Interviewer: The target is thiol reductase thioredoxin from Salinibacterium hongtaonis: MPSVPLTASSFADVIEQNDIVALDFWNNSCAPCRVFAPIFEAASDREPNVFFGTINTEAEQELAGAFGIRSVPTVAIYREGIMVYSRPGVPSRTELRRLIATIRDLDMQSIREKLAAR

The starting nanobody, numbered sequentially: EVQLVESGGGLVQPGGSLRLSCAASGFTFVLDEDSWVRQAPGKGLEWVSYIIVVLGIINYADSVKGRFTISRDNSKNTLYLQMNSLRAEDTASYYCARKLLTRNSPAVWGQGTLVTVSS

Predicted structure:
């Protein structure tokens, strides 16, 4: 499925309704973002049952601020409503595929238990 | 695939300070638990501290609380242990370990760095 632009108003529902949500934080003045965009879109066509969303940090400044985004592009991933990855940079196609495979294999019960015990 | 290398050990007087580093190489995720574990001469392994950065979790063994601080610099893929108010009992080989938060993931260990606290 193609990636979906997200806004502050749509974000919470997307996180709640999808098991895995991959996010690309980007803006128009960011040349590395243009390098990453086709990598992200190729993943959105390849990875089943992952919601791919894009967030324009200039249009969605409050949302980007809530994530503490300091540089673009930044990739963030939620699984089961928990942010389990957030990192700036341009991962390769192979690195992004391996990351998503790792996210699918997370021990979410153990993660929830550690968060509850905190 | 991930390799961990500790550094920063050495000889220090009681009450002194050292900072240990654990540099990771190879493909890395931030989806892991990073640990410091030590082994005093002739003793078994003693867990010291762990950090899970993505979840905001840090824990310490009672023996080091208030004296040691664990941190991680994700941009350098490096784990740190700041050791203050060192005691003779802290003398040990210090190892870093990393375990992914996936099911059945074995830990990867460094080779260790020796800390000797002696006057």
């Amino acid at each position: 499925m193609p990636s979906v632009p997200l806004t502050a108003s749509s974000f919470a529902d997307v996180i709640e309704q999808n098991d895995i949500v991959a996010l690309d934080f980007w803006n128009n003045s960011c040349a590395p973002c243009r390098v990453f965009a086709p990598i992200f879109e190729a993943a959105s066509d390849r990875e089943p049952n992952v919601f791919f969303g894009t967030i324009n940090t200039e249009a969605e400044q409050e949302l980007a601020g809530a994530f503490g985004i300091r540089s673009v592009p930044t990739v963030a991933i939620y699984r089961e409503g928990i942010m389990v990855y957030s990192r700036p940079g341009v991962p390769s196609r192979t690195e992004l595929r391996r990351l998503i495979a790792t996210i699918r294999d997370l021990d979410m019960q153990s993660i929830r238990e550690k968060l509850a015990a905190r | 695939e991930v390799q961990l290398v500790e550094s920063g050990g050495g000889l220090v007087q009681p009450g002194g300070s050292l900072r240990l580093s654990c540099a990771a190489s190879g493909f890395t995720f931030v989806l892991d638990e990073d640990s410091w574990v030590r082994q005093a001469p002739g003793k078994g392994l003693e867990w010291v501290s762990y950090i899970i950065v993505v979840l905001g979790i840090i824990n310490y063994a009672d023996s080091v609380k208030g004296r040691f601080t664990i941190s991680r610099d994700n941009s350098k893929n490096t784990l740190y242990l700041q050791m203050n108010s060192l005691r003779a009992e802290d003398t040990a080989s210090y190892y870093c370990a990393r375990k992914l938060l996936t099911r059945n993931s074995p830990a990867v260990w460094g080779q260790g760095t020796l800390v000797t606290v002696s006057s």

Designer: All structures and binding changes here are computed predictions, not laboratory measurements.

Interviewer: What does L55R do in the nanobody's CDR2?

Designer: It is expected to hurt badly. Leu55 rests against the target's Ile111, whereas the arginine candidate has no reliable docked position. A charged side chain probably suits that hydrophobic contact poorly.

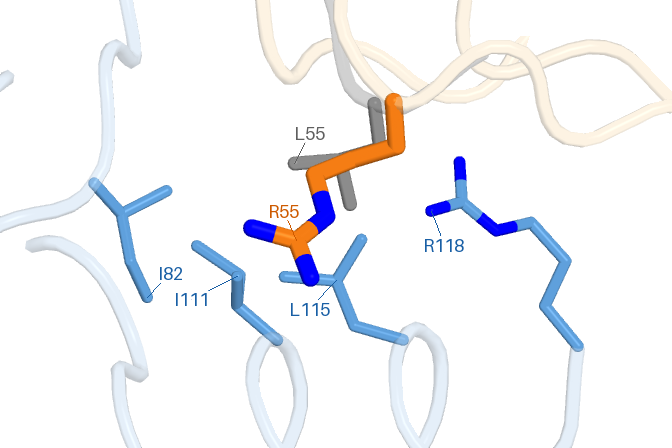
L55R overlaid on the earlier pose near Ile111 and Leu115, with the old side chain gray, the new one orange and target residues blue. The close-ups each come from a single predicted structure, whose polar contacts are dashed; the description keeps to bonds found in a majority of the models.

Interviewer: And T28S in CDR1 with R103D in CDR3?

Designer: The pair ranks far lower, with no dependable pose. Thr28 has no stable contact, but Arg103 forms a salt bridge and backbone hydrogen bond with the target's Asp105. Aspartate might repel that acid and nearby Asp107, though neither mutation is isolated.

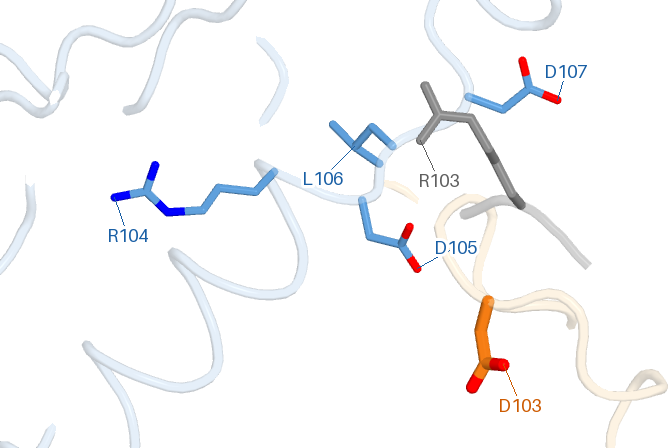
R103D overlaid on the earlier pose near the target's Asp105 and Asp107.

Interviewer: How about I52W in CDR2?

Designer: That is a much poorer predicted binder. Ile52 lies against the target's Lys114, and with tryptophan the placement becomes uncertain. The large ring may not fit there.

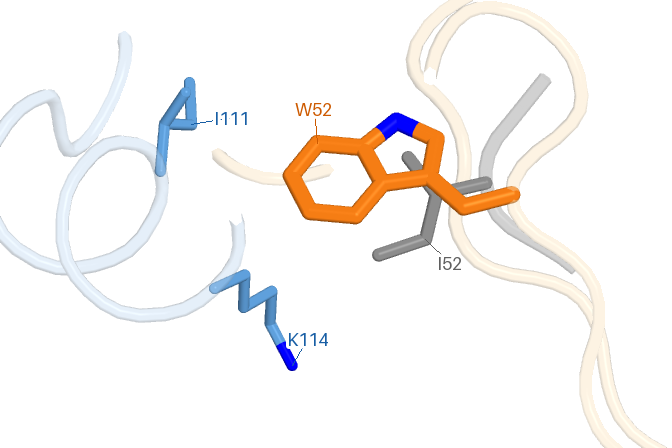
I52W beside the target's Ile111 and Lys114.

Interviewer: What about E33D, G56H and R103Y, one in each CDR?

Designer: They underperform severely in silico, leaving the pose unresolved. Gly56 has no regular partner, but Glu33 pairs with the target's Lys114 and Arg103 with its Asp105. Shortening the acid and removing the positive charge could disrupt both salt bridges.

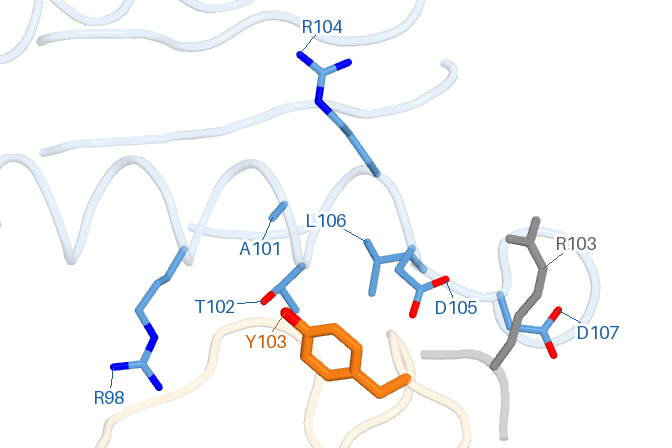
R103Y overlaid on the earlier pose near the target's Arg104, Asp105 and Asp107.

Interviewer: Suppose CDR2 takes G56R and I57V.

Designer: That is expected to reduce affinity sharply, and no convincing complex emerges. Valine offers less surface than Ile57 to the target's Lys114 and Leu115, while arginine replaces a flexible glycine and adds positive charge near a basic stretch. Either could matter.

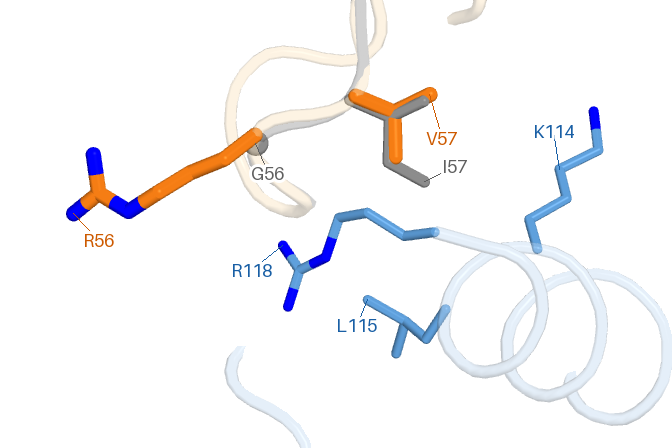
I57V and G56R overlaid on the earlier pose near the target's Lys114, Leu115 and Arg118.

Interviewer: And F27L and F29K in CDR1, plus L55A?

Designer: This candidate ranks far lower and finds no settled pose. Phe27, Phe29 and Leu55 lean on the target's Arg98, Leu99 and Ile111, respectively. Each replacement gives up hydrophobic surface, a plausible shared cause.

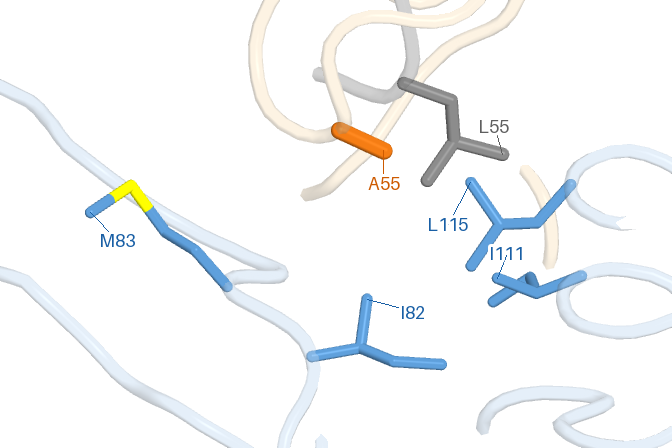
L55A near the target's Met83, Ile111 and Leu115.

Interviewer: What happens with V30G in CDR1?

Designer: It is expected to help, and becomes the current lead. Val30 sits against the target's Tyr85, while glycine merely grazes its Arg87. The nanobody's Val54 also loosens from the target's Val84. Lost contacts don't explain a gain, but glycine may let the loop adopt a more comfortable shape.

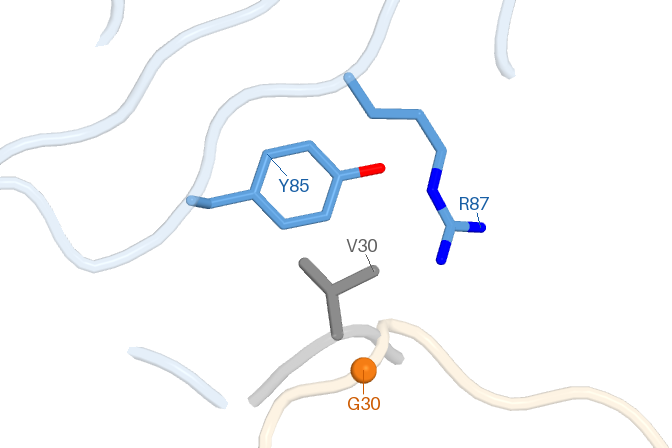
V30G beside the target's Tyr85 and Arg87.

Interviewer: How do E33Y, L55M and L101R fare together?

Designer: They rank far below the current lead, without a trustworthy pose. Tyrosine cannot keep Glu33's salt bridge to the target's Lys114. Leu55 and CDR3's Leu101 both touch its Ile111, so several contacts are at risk at once.

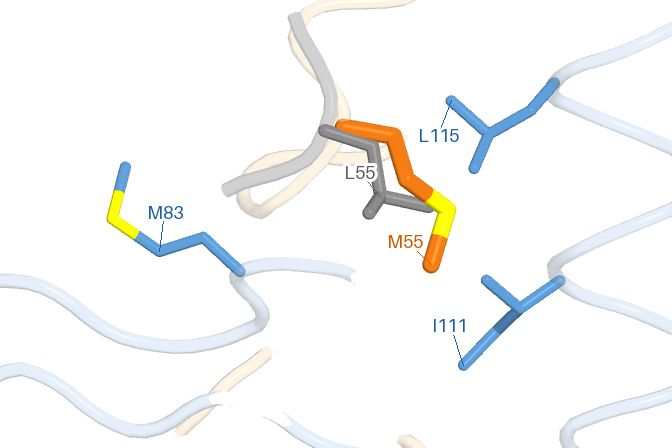
L55M overlaid on the earlier pose near the target's Met83, Ile111 and Leu115.

Interviewer: What about V53E and V54L in CDR2?

Designer: The result is a poorer predicted binder. Glu53 forms a salt bridge with the target's Arg87, where valine has no lasting contact. Leu54 settles against the target's Tyr85, whereas Val54 only brushes its Met83 and Val84. Both look favorable, so the contacts don't account for the drop.

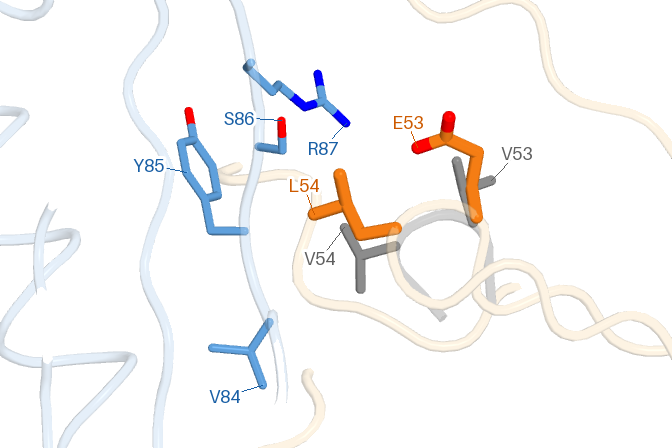
V54L and V53E beside the target's Tyr85 and Arg87.

Interviewer: And V54L with T28S and CDR3's L100P?

Designer: This combination outperforms the current lead in silico and replaces it. Leu54 again reaches the target's Tyr85. Ser28 loses Thr28's backbone hydrogen bond to Arg87, and the nanobody's Leu31 leaves the target's Thr102 and Ile103. Neither Leu100 nor Pro100 makes a steady contact, though proline might stiffen CDR3. No single mutation can take the credit.

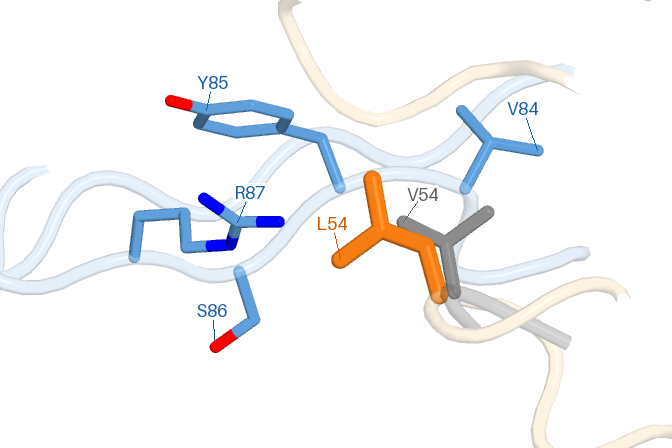
V54L beside the target's Val84, Tyr85 and Arg87.

Interviewer: What follows from G30D and L101W?

Designer: They are expected to hurt greatly, and the docking becomes unreliable. Gly30 only skims the target's Arg87, while Leu101 touches its Ile111 and makes a backbone hydrogen bond with its Asp107. Aspartate may restrict CDR1, or tryptophan may crowd that backbone pairing.

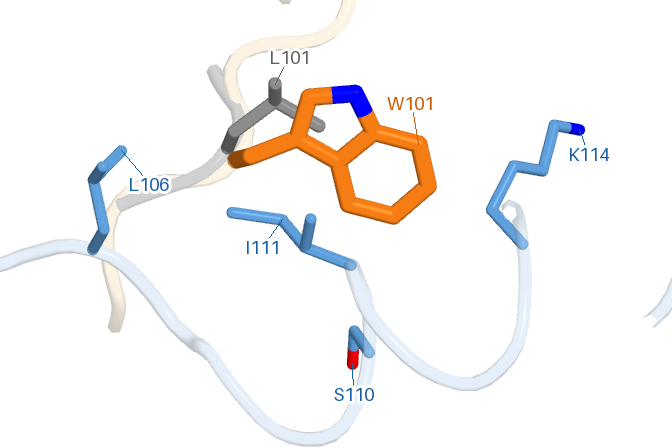
L101W near the target's Leu106, Ile111 and Lys114.

Interviewer: How about V53E with T102V in the nanobody's CDR3?

Designer: These are expected to enhance affinity, and both join the current lead. Glu53, replacing an unengaged valine, again pairs with the target's Arg87. Val102 keeps threonine's contacts with the target's Asp105 and Leu106 and adds the target's own Thr102. Leu31 regains the target's Thr102 and Ile103, and Leu54 gains Arg87.

Swapping a hydroxyl for a methyl plausibly suits the surface around Leu106. Since V53E also appears in a lower-ranked candidate, its salt bridge alone is no guarantee.

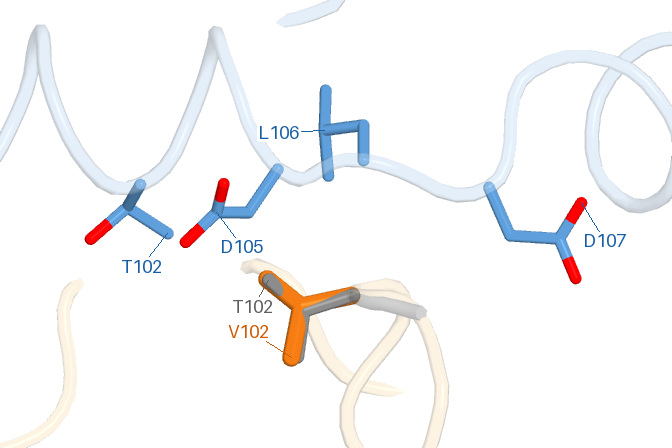
T102V beside the target's Thr102, Asp105 and Leu106.

Interviewer: What does L31F do in CDR1?

Designer: It ranks lower. Phenylalanine keeps leucine's contacts with the target's Thr102, Ile103 and Leu106 and extends to Val84, Tyr85 and Leu99, while the nanobody's Ile57 gains Arg118. However, Val102 loses the target's Thr102 and Leu106, and Arg103 sits less snugly on Asp105. The ring may fill its own space at CDR3's expense.

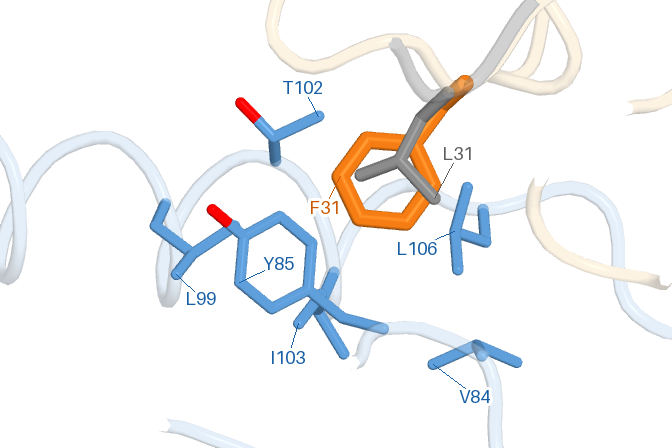
L31F among the target's Val84, Tyr85, Leu99, Thr102, Ile103 and Leu106.

Interviewer: And L55R, this time on the current lead?

Designer: Again it is a much poorer predicted binder. Arginine trades the target's Ile111 for Met83 and Leu115. Although Phe29 picks up Tyr85, Leu31 loses the target's Thr102, Ile103 and Leu106. Placing a charge among hydrophobic residues seems to unsettle the wider interface.

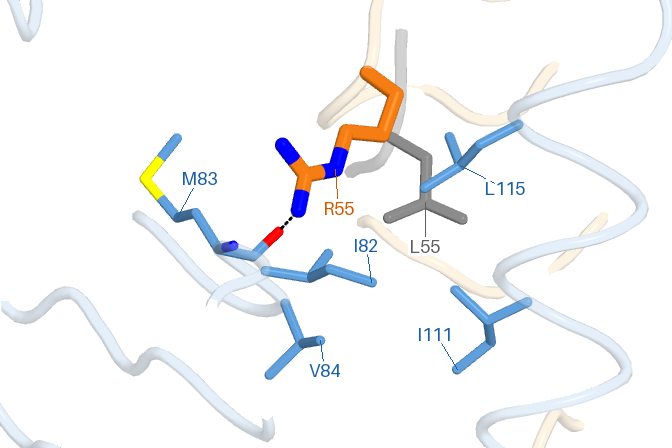
L55R near the target's Met83, Ile111 and Leu115.

Interviewer: What about L54A?

Designer: It ranks about level, so Leu54 stays. Alanine gives up the target's Tyr85 and Arg87 and just brushes Met83 and Val84, while Leu31 and Val102 also shed contacts. In possible compensation, Phe29 reaches Tyr85, and the Ser28 and Phe29 backbones hydrogen-bond to Arg87.

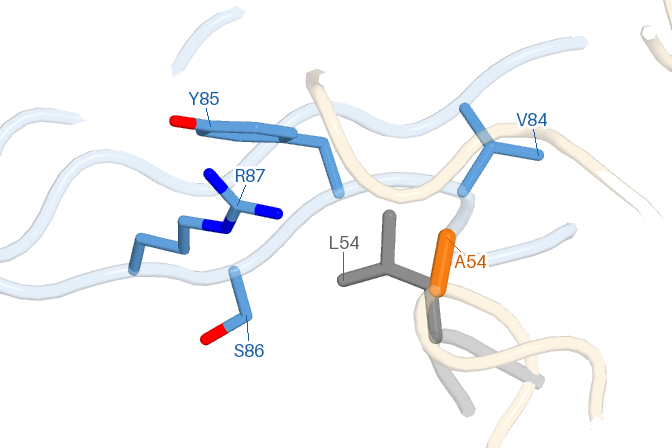
L54A beside the target's Val84, Tyr85 and Arg87.

Interviewer: And I57L?

Designer: Predicted affinity is essentially unchanged, and Ile57 stays. Leucine keeps the target's Lys114 and Leu115 and adds Arg118, to no evident benefit. Either branched side chain appears to fit.

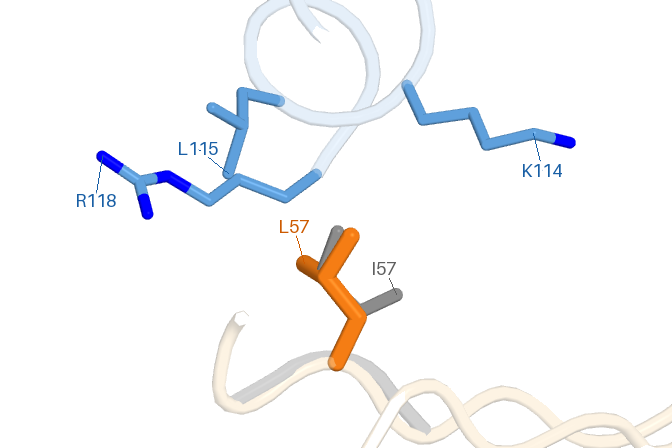
I57L beside the target's Lys114, Leu115 and Arg118.

Interviewer: Which design comes out best overall?

Designer: The one carrying T28S, V30G, V53E, V54L, L100P and T102V. It ranks far above the start, with a confidently predicted interface: EVQLVESGGGLVQPGGSLRLSCAASGFSFGLDEDSWVRQAPGKGLEWVSYIIELLGIINYADSVKGRFTISRDNSKNTLYLQMNSLRAEDTASYYCARKPLVRNSPAVWGQGTLVTVSS

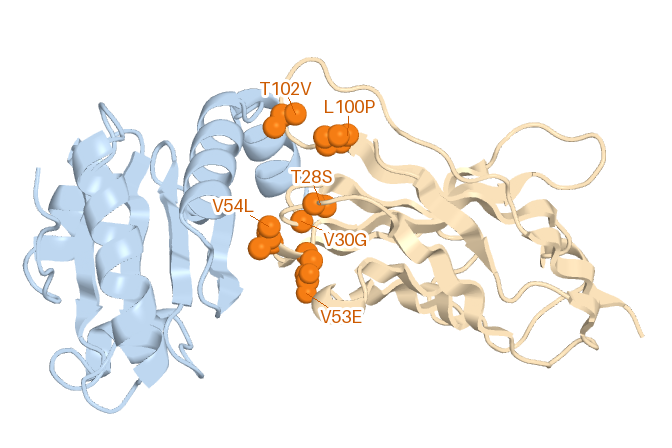
The whole final complex, with the target pale blue, the nanobody pale orange and side chains that differ from the start as orange spheres.

Interviewer: What does this target want from a binder?

Designer: The predictions favor hydrophobic side chains of moderate size against its helices: Leu31 on the target's Thr102, Ile103 and Leu106, Val102 beside them, Leu55 and Leu101 on Ile111, Ile52 on Lys114, and isoleucine or leucine at 57 on Lys114 and Leu115. The larger Phe29 covers the target's Glu95, Arg98 and Leu99.

The favored design also matches charges, pairing Glu33 with the target's Lys114, Glu53 with Arg87 and Arg103 with Asp105. Its CDR3 backbone hydrogen-bonds to Asp105 and Asp107. Glycine is preferred over valine at nanobody position 30, while 54 accepts leucine or alanine.

The predictions argue against arginine at nanobody position 55, tryptophan at 52 and phenylalanine at 31. Changing Glu33, Leu101 or Arg103 also looks risky, though that evidence comes only from combined mutations.